The target is a 3'-5' exonuclease from the Terrabacteria group, possibly a single domain of it.

Target sequence: MENFGRYLNVIDVEATCWEGAPPPGQVNEIIEVGLCVVDTVTRQRVGRHRLLVRPERSEVSEFCTRLTGWTPEDVRDGLSFAEACRVLEGEH

Starting antibody Fv, with heavy (HC) and light (LC) chains each numbered sequentially: VH: EVQLLESGGGLVQPGGSLRLSCAASGFLLIINAMSWVRQAPGKGLELVSDIKNSYRGGATYYSDSVKDRFTISRDDSKNTLYLQMNSLRAEDTAVYYCTVRHKRQLLYWGQGTLVTVSS VL: DIQLTQSPSSLSASVGDRVTITCRASQSVSKYGVDWLHWYQQKPGKAPKLLIYRVSKLQSGVPSRFSGSGSGTDFTLTISSLQPEDFATYYCQHSRSFPYTFGGGTKVEIK

A model of the two together, with the target as the first chain:
């Protein structure tokens, strides 16, 4: 359960995906983390972050690109999941 | 909220130099790709430079019209993007916009800063 | 490089009119199964604003009277019922690969 004191963290994610079942050896992996931080006292948004994350074991399919807007080329520039977590921890 | 505030524009003679700044707030510059787009008075838009996020070395792109004269850079500790413009020419006269590139789109834009290059 | 040609370069229209703007690319803007064609709106003295992305998807906050269509090299922006706040210049832009280039713009003026 999130701490409901002053700040509320709202997180959503995008992941590698396929129209049907994933190819053998591939699973859904996070490719984007969206974080919106809301000050519950002022009811104002105090932070918005969108982090691109590089998948390690799956590929971005054409279906995934149509759905998410992320390309196989783009995700190569993404942070590792560990790097993304450190960025989110360091900012919030 | 996300804001981009450009500064550093002004009047300069041909052959001169200027440094544009873009102060970002409401998001982290270090994790984002950023672009400079310019618009000559009464003309269309031209992407002049782009820089990738800093975790992947901050690779840069320059249009042929500015290559070797302009340098894009970022100071992530100040959350600020820069454009160093050298050897300025009359055709560089434009409003310069700072933008965030996201999913191959120019998503957030500043209000622009005017650079005028004339004798 | 991919060049984008918009037509018309300008038009005059009345509130309530249906407006259609075209954008033609010198070569396909398709990659990874997606057409990388976007539309921006720019009002006088203001920065461009993303209006439609990837041909037909409306950016958040954009009214439903705006729509986009097309594929490959031929694309259309449509305003179904022109409103006073829609008088602006519209630009198409591709992002298939660098350089990202823009169309020459279409100025929509009040008649």
């Amino acid at each position: 359960m999130e701490n409901f004191g002053r700040y509320l963290n709202v997180i959503d994610v995008e992941a590698t995906c396929w129209e049907g079942a994933p190819p053998p050896g591939q699973v859904n992996e996070i490719i984007e983390v969206g974080l919106c931080v809301v000050d519950t006292v002022t009811r104002q948004r105090v932070g918005r972050h969108r982090l691109l994350v590089r998948p390690e074991r799956s590929e971005v399919s054409e279906f995934c690109t149509r759905l998410t807007g992320w390309t196989p080329e783009d995700v190569r520039d993404g942070l590792s999941f560990a790097e993304a977590c450190r960025v989110l921890e360091g900012e919030h | 909220e996300v804001q981009l505030l450009e500064s550093g524009g002004g009047l300069v003679q041909p052959g001169g130099s200027l440094r544009l700044s873009c102060a970002a707030s409401g998001f982290l510059l270090i994790i984002n790709a950023m672009s400079w787009v310019r618009q000559a008075p009464g003309k269309g838009l031209e992407l002049v430079s782009d820089i990738k996020n800093s975790y992947r070395g901050g690779a840069t792109y320059y249009s042929d019209s500015v290559k070797d004269r302009f340098t894009i850079s970022r100071d992530d500790s100040k959350n600020t993007l820069y454009l160093q413009m050298n050897s300025l020419r009359a055709e560089d006269t434009a409003v310069y916009y700072c933008t965030v590139r996201h999913k191959r789109q120019l998503l957030y834009w500043g209000q622009g800063t005017l650079v005028t290059v004339s004798s | 490089d991919i060049q984008l040609t918009q037509s018309p370069s300008s038009l005059s229209a009345s509130v309530g009119d249906r407006v259609t703007i075209t954008c033609r690319a010198s070569q396909s803007v398709s990659k990874y199964g997606v057409d990388w064609l976007h539309w921006y709106q720019q009002k006088p003295g203001k920065a461009p604003k993303l209006l439609i992305y990837r041909v037909s998807k409306l950016q958040s906050g954009v009214p439903s009277r705006f729509s986009g269509s097309g594929s490959g090299t031929d694309f259309t922006l449509t305003i179904s019922s022109l409103q006073p706040e829609d008088f602006a210049t519209y630009y198409c832009q591709h992002s298939r690969s660098f350089p990202y280039t823009f169309g020459g713009g279409t100025k929509v003026e009040i008649k």

All structures and changes in binding described here are computed predictions, not measurements.

The first mutant combines HC A33→P in CDR-H1 with HC H102→Y in CDR-H3. The alanine has no steady target contact, while the histidine packs against R50 and W70 (residues without a chain label are the target's). Applied to the starting design, the pair is predicted to favor binding and becomes the incumbent. The proline makes no lasting contact either, but the tyrosine keeps the packing and also reaches E32, adding a hydrogen bond. Its longer, hydroxyl-tipped side chain probably suits this site, although the proline may contribute.

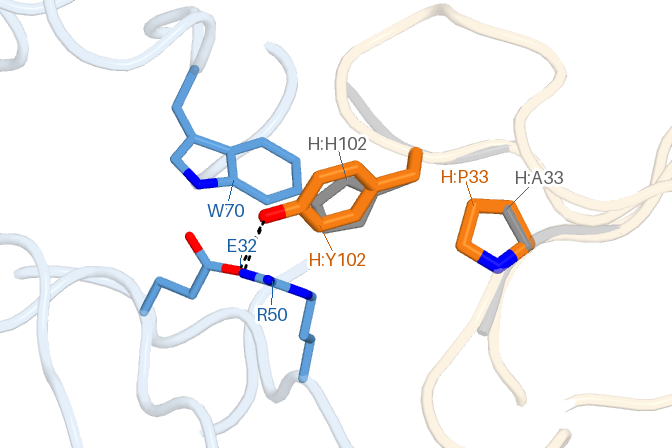
HC H102→Y and HC A33→P near E32, R50 and W70, with old side chains gray, new ones orange and target residues blue. These views use one predicted model apiece and draw its polar contacts as dashes; the text goes by what most predictions agree on, which may be fewer bonds.

Next come HC I30→L in CDR-H1, HC Q105→R in CDR-H3 and the framework replacement LC Q59→E, all at positions without steady target contact. Together they are expected to help binding, and all are carried forward. The new residues also stay off the target. HC R104 gains packing on D74, but the contacts do not otherwise explain the gain.

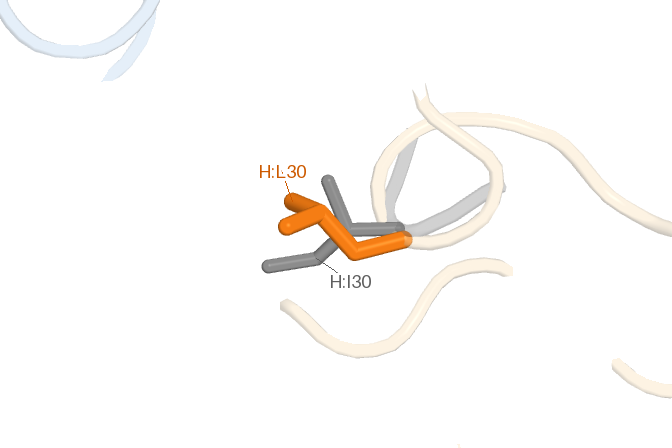
HC I30→L, with no target residue close enough to draw.

HC R104→N, LC Y32→V and LC K57→W are tested together. The CDR-H3 arginine forms salt bridges with E73 and D74, the CDR-L1 tyrosine lies on T65, T71 and P72 and hydrogen-bonds to E73, and the CDR-L2 lysine grazes R66. This form is predicted to perform worse than the incumbent. Asparagine retains only a hydrogen bond to D74, valine loses P72 and E73, and tryptophan still only grazes R66. Weaker engagement of the acidic helix is a likely cause.

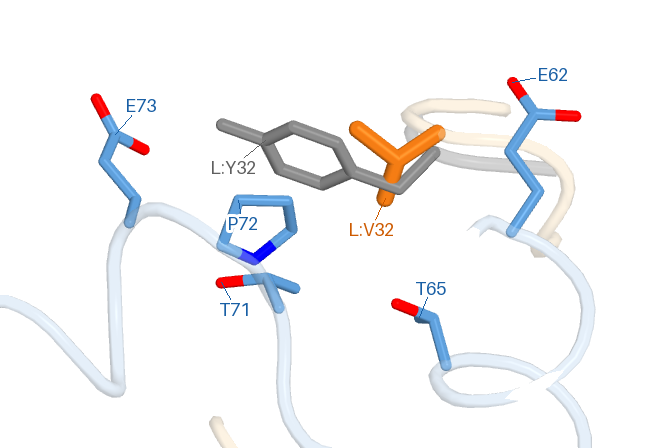
LC Y32→V near T65, T71, P72 and E73.

HC R56→L and HC R104→Y return to that arginine and include another in CDR-H2, which packs on D77, hydrogen-bonds to the G78 backbone and pairs with E83. The variant is expected to lose much affinity. Leucine keeps only the D77 packing, and tyrosine touches T71 and D74 without salt bridges. Hydrogen bonds and packing apparently cannot make up for positive charge on this acidic surface.

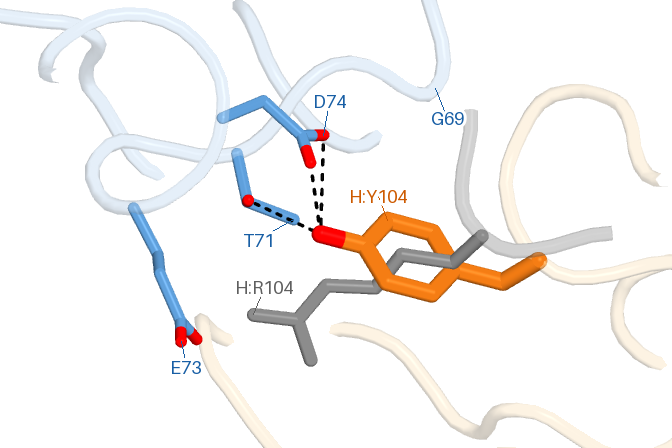
HC R104→Y near T71, E73 and D74.

Another mutant carries HC G26→Y, HC F27→N and HC Y102→G. In CDR-H1, the glycine shares a backbone hydrogen bond with R48 and the phenylalanine brushes R48 and H49; the tyrosine spans E32, R50 and W70. In the model, these replacements strongly disfavor binding. None holds a steady contact, and CDR-H2 loses contacts with D77 and E83. The gap left by the tyrosine is a plausible contributor.

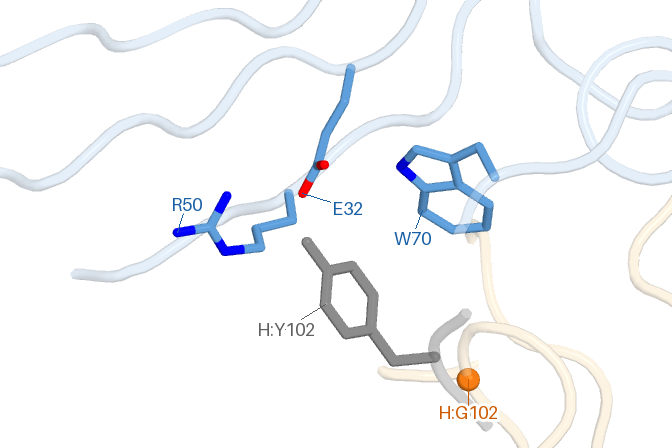
HC Y102→G near E32, R50 and W70.

Consider HC K103→R, HC Y108→R and LC R54→P. The CDR-H3 lysine bridges E14 and E32 and rests on T68, G69 and W70, while the tyrosine skims R50. The CDR-L2 arginine contacts G69 and the T65 backbone. The combination is predicted to hurt binding. HC R103 preserves the lysine's contacts but approaches R50, HC R108 approaches R48, and the proline loses contact. Repulsion from these basic strand residues and the lost LC contacts may both matter.

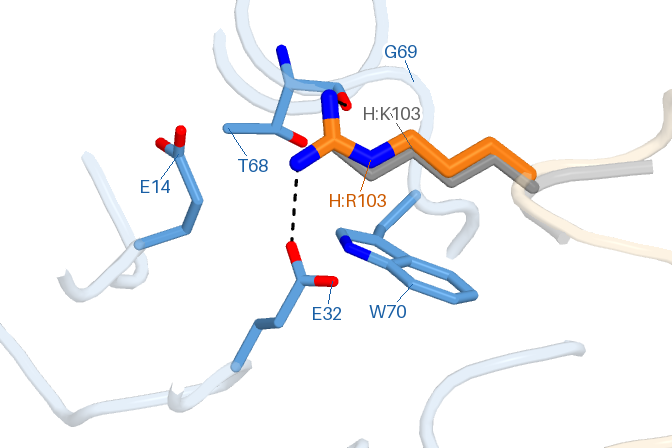
HC K103→R near E14, E32 and W70.

HC I31→L alters a CDR-H1 residue that packs on L51, and LC S30→Y a CDR-L1 residue with no steady contact. This form is modelled as on a par with the incumbent, which is retained. Leucine packs on L51 as before and tyrosine merely brushes E62, suggesting that either aliphatic isomer suits the hydrophobic patch.

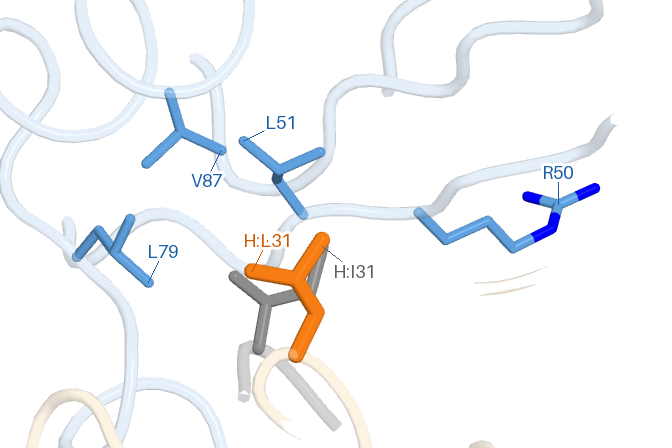
HC I31→L near L51, L79 and V87.

HC G26→Q, HC Y55→V and HC Y102→E replace the glycine bonded to R48, a CDR-H2 tyrosine lying on L79, E83 and V87, and the tyrosine spanning E32, R50 and W70. The variant is predicted to lose affinity. Glutamine and valine make no steady contact, while glutamate pairs with R50 but leaves E32 and W70. The new salt bridge seems poor compensation for the lost aromatic packing.

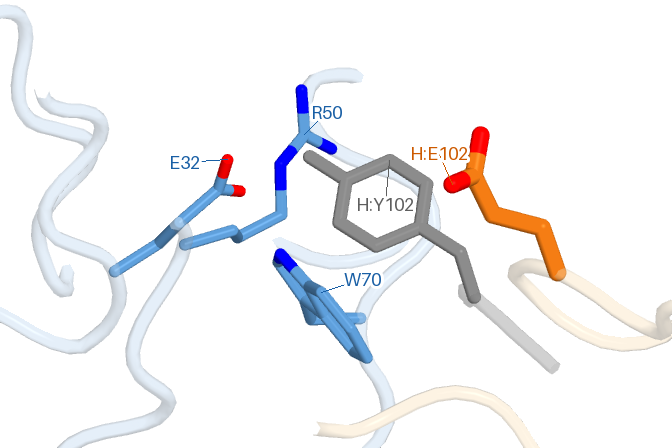
HC Y102→E near E32, R50 and W70.

HC R56→K and LC Y32→F modify the arginine paired with E83 and the tyrosine hydrogen-bonded to E73. Applied to the incumbent, they are computed to be roughly binding-neutral and are not adopted. Lysine gives up E83 and G78 but stays on D77 and bonds to the R76 backbone; phenylalanine packs on T71, P72 and E73. Keeping the charge and the ring may matter more than keeping particular bonds.

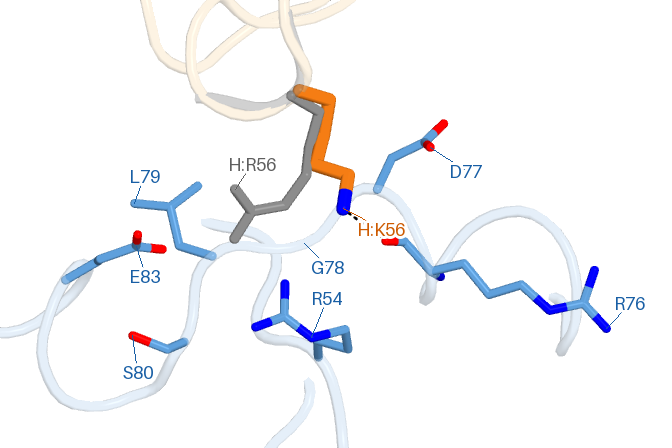
HC R56→K near R76, D77, G78 and E83.

HC N53→T, HC Y102→M and LC Y32→G affect a CDR-H2 hydrogen bond to the D77 backbone and the tyrosines on W70 and P72, respectively. The set is expected to hurt binding severely. No reliable binding geometry emerges, so new contacts cannot be assigned, and blaming the missing rings remains conjecture.

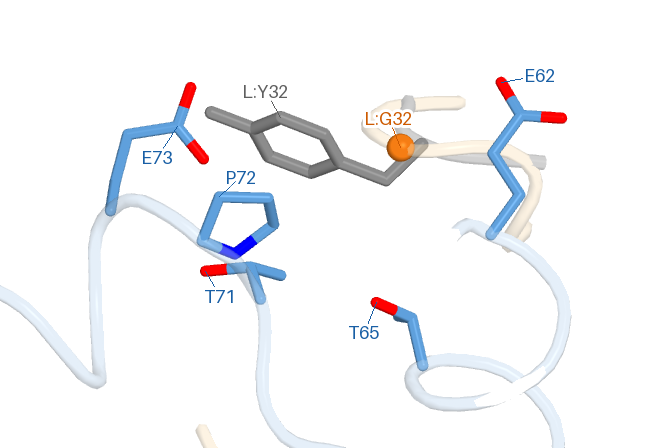
LC Y32→G near T65, T71, P72 and E73.

HC Y55→K and LC W36→T replace the ring on L79, E83 and V87 and a framework tryptophan covering T65, G69 and T71. This form performs worse than the incumbent in the prediction. Lysine reaches only L79, threonine makes no steady contact, and LC Y32 loses its bond to E73. Broad aromatic faces probably cover these patches better than slender or short side chains.

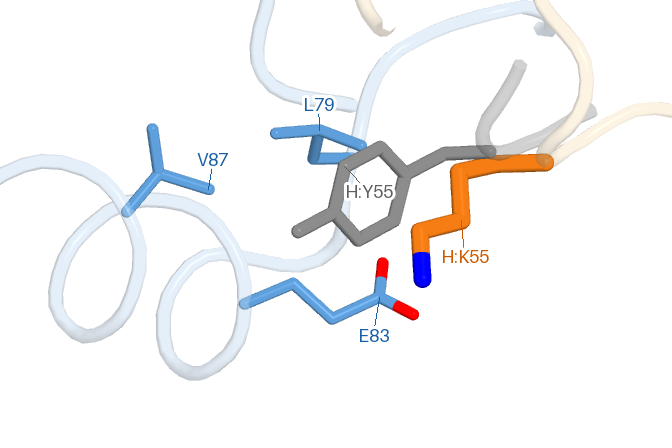
HC Y55→K near L79, E83 and V87.

In HC L28→V with LC R54→G, the CDR-H1 leucine initially packs on E91, and the arginine contacts T65 and G69. The variant is expected to lose affinity. Valine trades E91 for a backbone hydrogen bond with R48, glycine loses contact, and LC W36 slips off G69. Both shorter residues may loosen the fit.

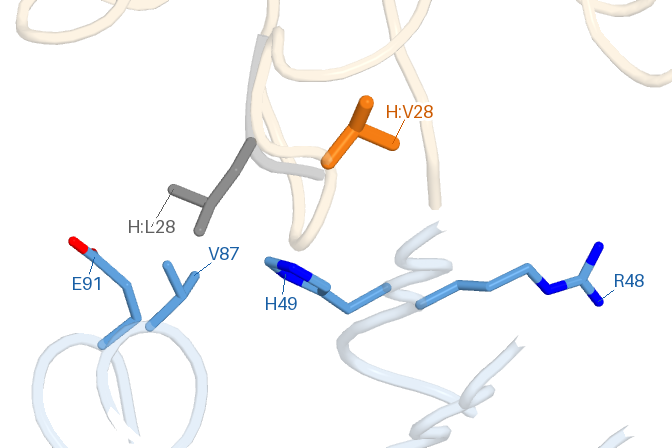
HC L28→V near R48, H49 and E91.

HC R56→T, HC K103→Q and HC L107→R replace the residues paired with E83 and with E14 and E32, plus a CDR-H3 leucine grazing R50. They are predicted to disfavor binding strongly. Threonine keeps only D77, glutamine stays on the T68–W70 stretch without salt bridges, and arginine finds no steady partner. Because glutamine preserves much of the local fit, lost charge pairing is a likely cause.

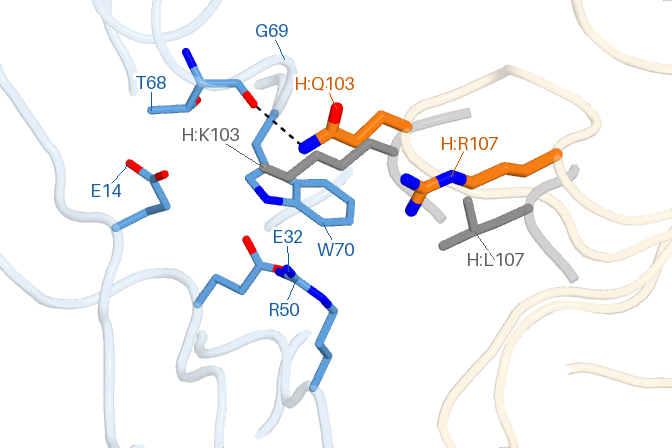
HC K103→Q and HC L107→R near E14, E32, R50 and W70.

Take HC K103→Y with LC Y32→N, changing the lysine at E14 and E32 and the ring on T65, T71 and P72. The pair is predicted to hurt binding greatly. The model cannot place the antibody with confidence, so contacts offer no explanation, although a bulky neutral ring seems ill suited to those carboxylates.

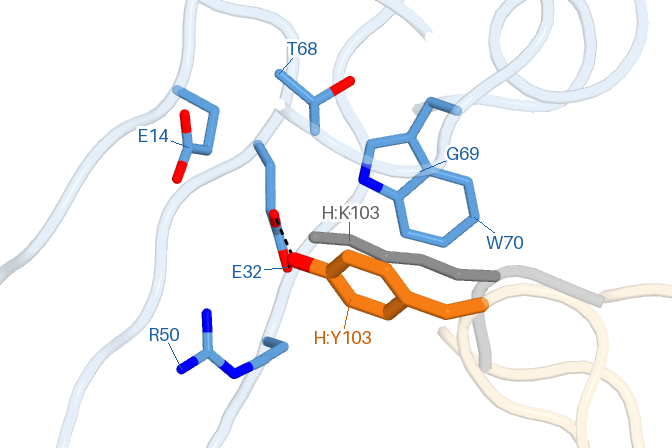
HC K103→Y near E14, E32 and W70.

HC L28→K, HC Y102→R and LC R54→Y alter the residues on E91, on E32, R50 and W70, and on T65 and G69, respectively. This form is computed to perform far worse than the incumbent. Lysine shifts to H49, and tyrosine keeps only G69. Arginine pairs with E32 but leaves W70 and sits against the like-charged R50. With both charges nearby, this site may prefer a neutral ring.

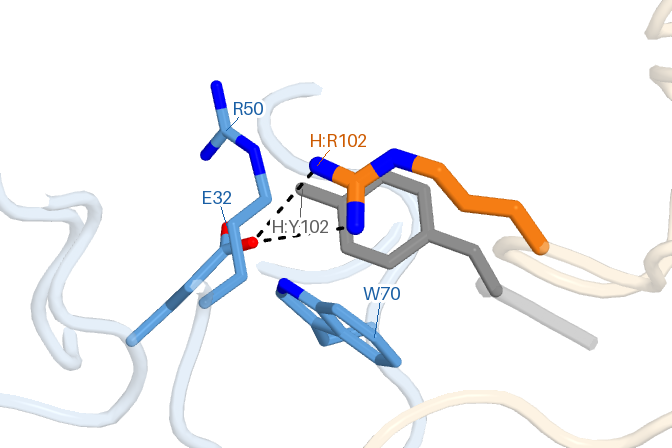
HC Y102→R near E32, R50 and W70.

HC F27→M, HC I31→L and HC Y102→T involve residues brushing R48 and H49, packing on L51, and spanning E32, R50 and W70. A large loss of affinity is predicted. Methionine keeps the glancing contacts and leucine adds V87, but threonine scarcely reaches W70, and neighboring salt bridges to E14 and D74 disappear. As HC I31→L appeared tolerated earlier, the tyrosine's removal is the likeliest cause.

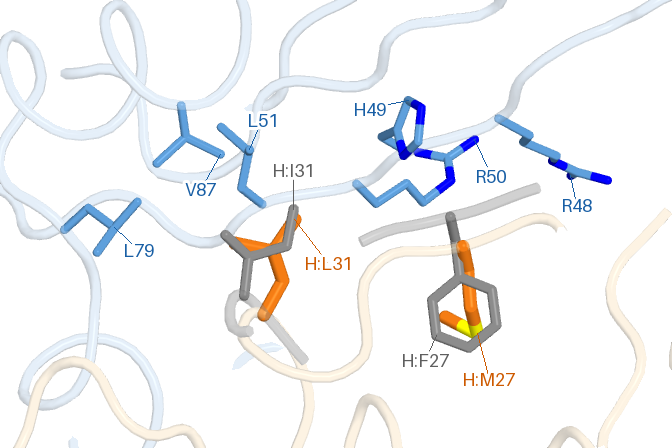
HC I31→L and HC F27→M near R48, H49, L51 and V87.

HC N53→I, HC L107→E and LC K57→N replace the asparagine bonded to the D77 backbone and the residues grazing R50 and R66. Applied to the incumbent, they are predicted to favor binding, and all are carried forward. Isoleucine lightly touches D77 and L79, asparagine makes no steady contact, and glutamate forms a salt bridge with R50. That bridge, gained without displacing HC Y102, is a plausible reason, though it is not tested alone.

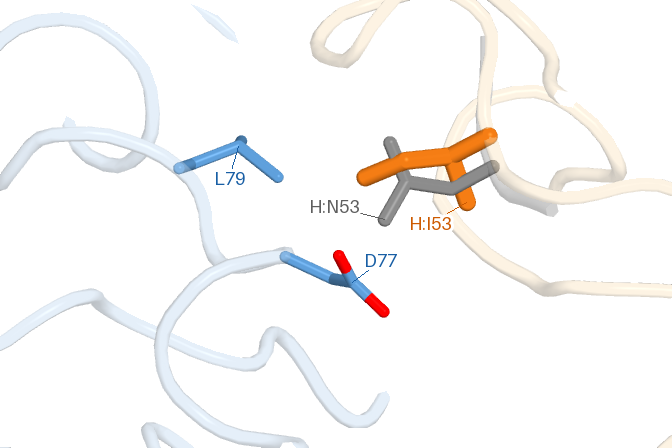
HC N53→I near D77 and L79.

Consider HC R56→N, HC Y102→E and HC R104→T, at the arginine paired with E83, the ring on W70 and the arginine paired with E73 and D74. They are expected to hurt binding severely. Asparagine holds D77, threonine only skims T71 and D74, and glutamate pairs with R48 and R50 while HC E107 loses its bridge. The glutamates may compete for R50, compounding the lost ring and positive charges.

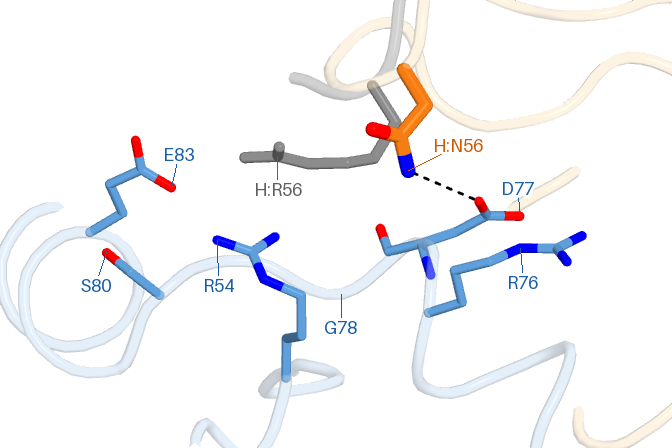
HC R56→N near D77, G78 and E83.

The best design carries HC I30→L, HC A33→P, HC N53→I, HC H102→Y, HC Q105→R, HC L107→E, LC K57→N and LC Q59→E. It is predicted to bind far better than the starting design, with a confidently modelled interface.

Final sequence: VH: EVQLLESGGGLVQPGGSLRLSCAASGFLLLINPMSWVRQAPGKGLELVSDIKISYRGGATYYSDSVKDRFTISRDDSKNTLYLQMNSLRAEDTAVYYCTVRYKRRLEYWGQGTLVTVSS VL: DIQLTQSPSSLSASVGDRVTITCRASQSVSKYGVDWLHWYQQKPGKAPKLLIYRVSNLESGVPSRFSGSGSGTDFTLTISSLQPEDFATYYCQHSRSFPYTFGGGTKVEIK

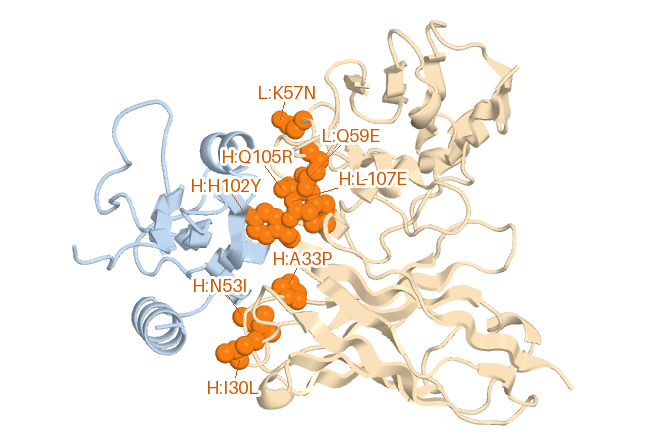
The final complex, with the target pale blue, the binder pale orange and side chains that differ from the start as orange spheres.

Although no replacement is tested alone, the predictions favor a consistent pattern for this target. CDR-H3 carries the core: HC Y102 across E32, R50 and W70, HC K103 at E14 and E32, HC R104 at E73 and D74, and HC E107 opposite R50. Around D77 and E83, the models favor positive residues, with HC K52 and either arginine or lysine at HC 56. Aromatic rings suit HC 55, LC 32 and LC 36, aliphatic side chains suit HC 28 and HC 31, and LC R54 is best kept beside G69. The predictions argue against trading those rings for small or charged residues, neutralizing the basic residues that face acidic patches, and bringing further positive charge toward R48 and R50.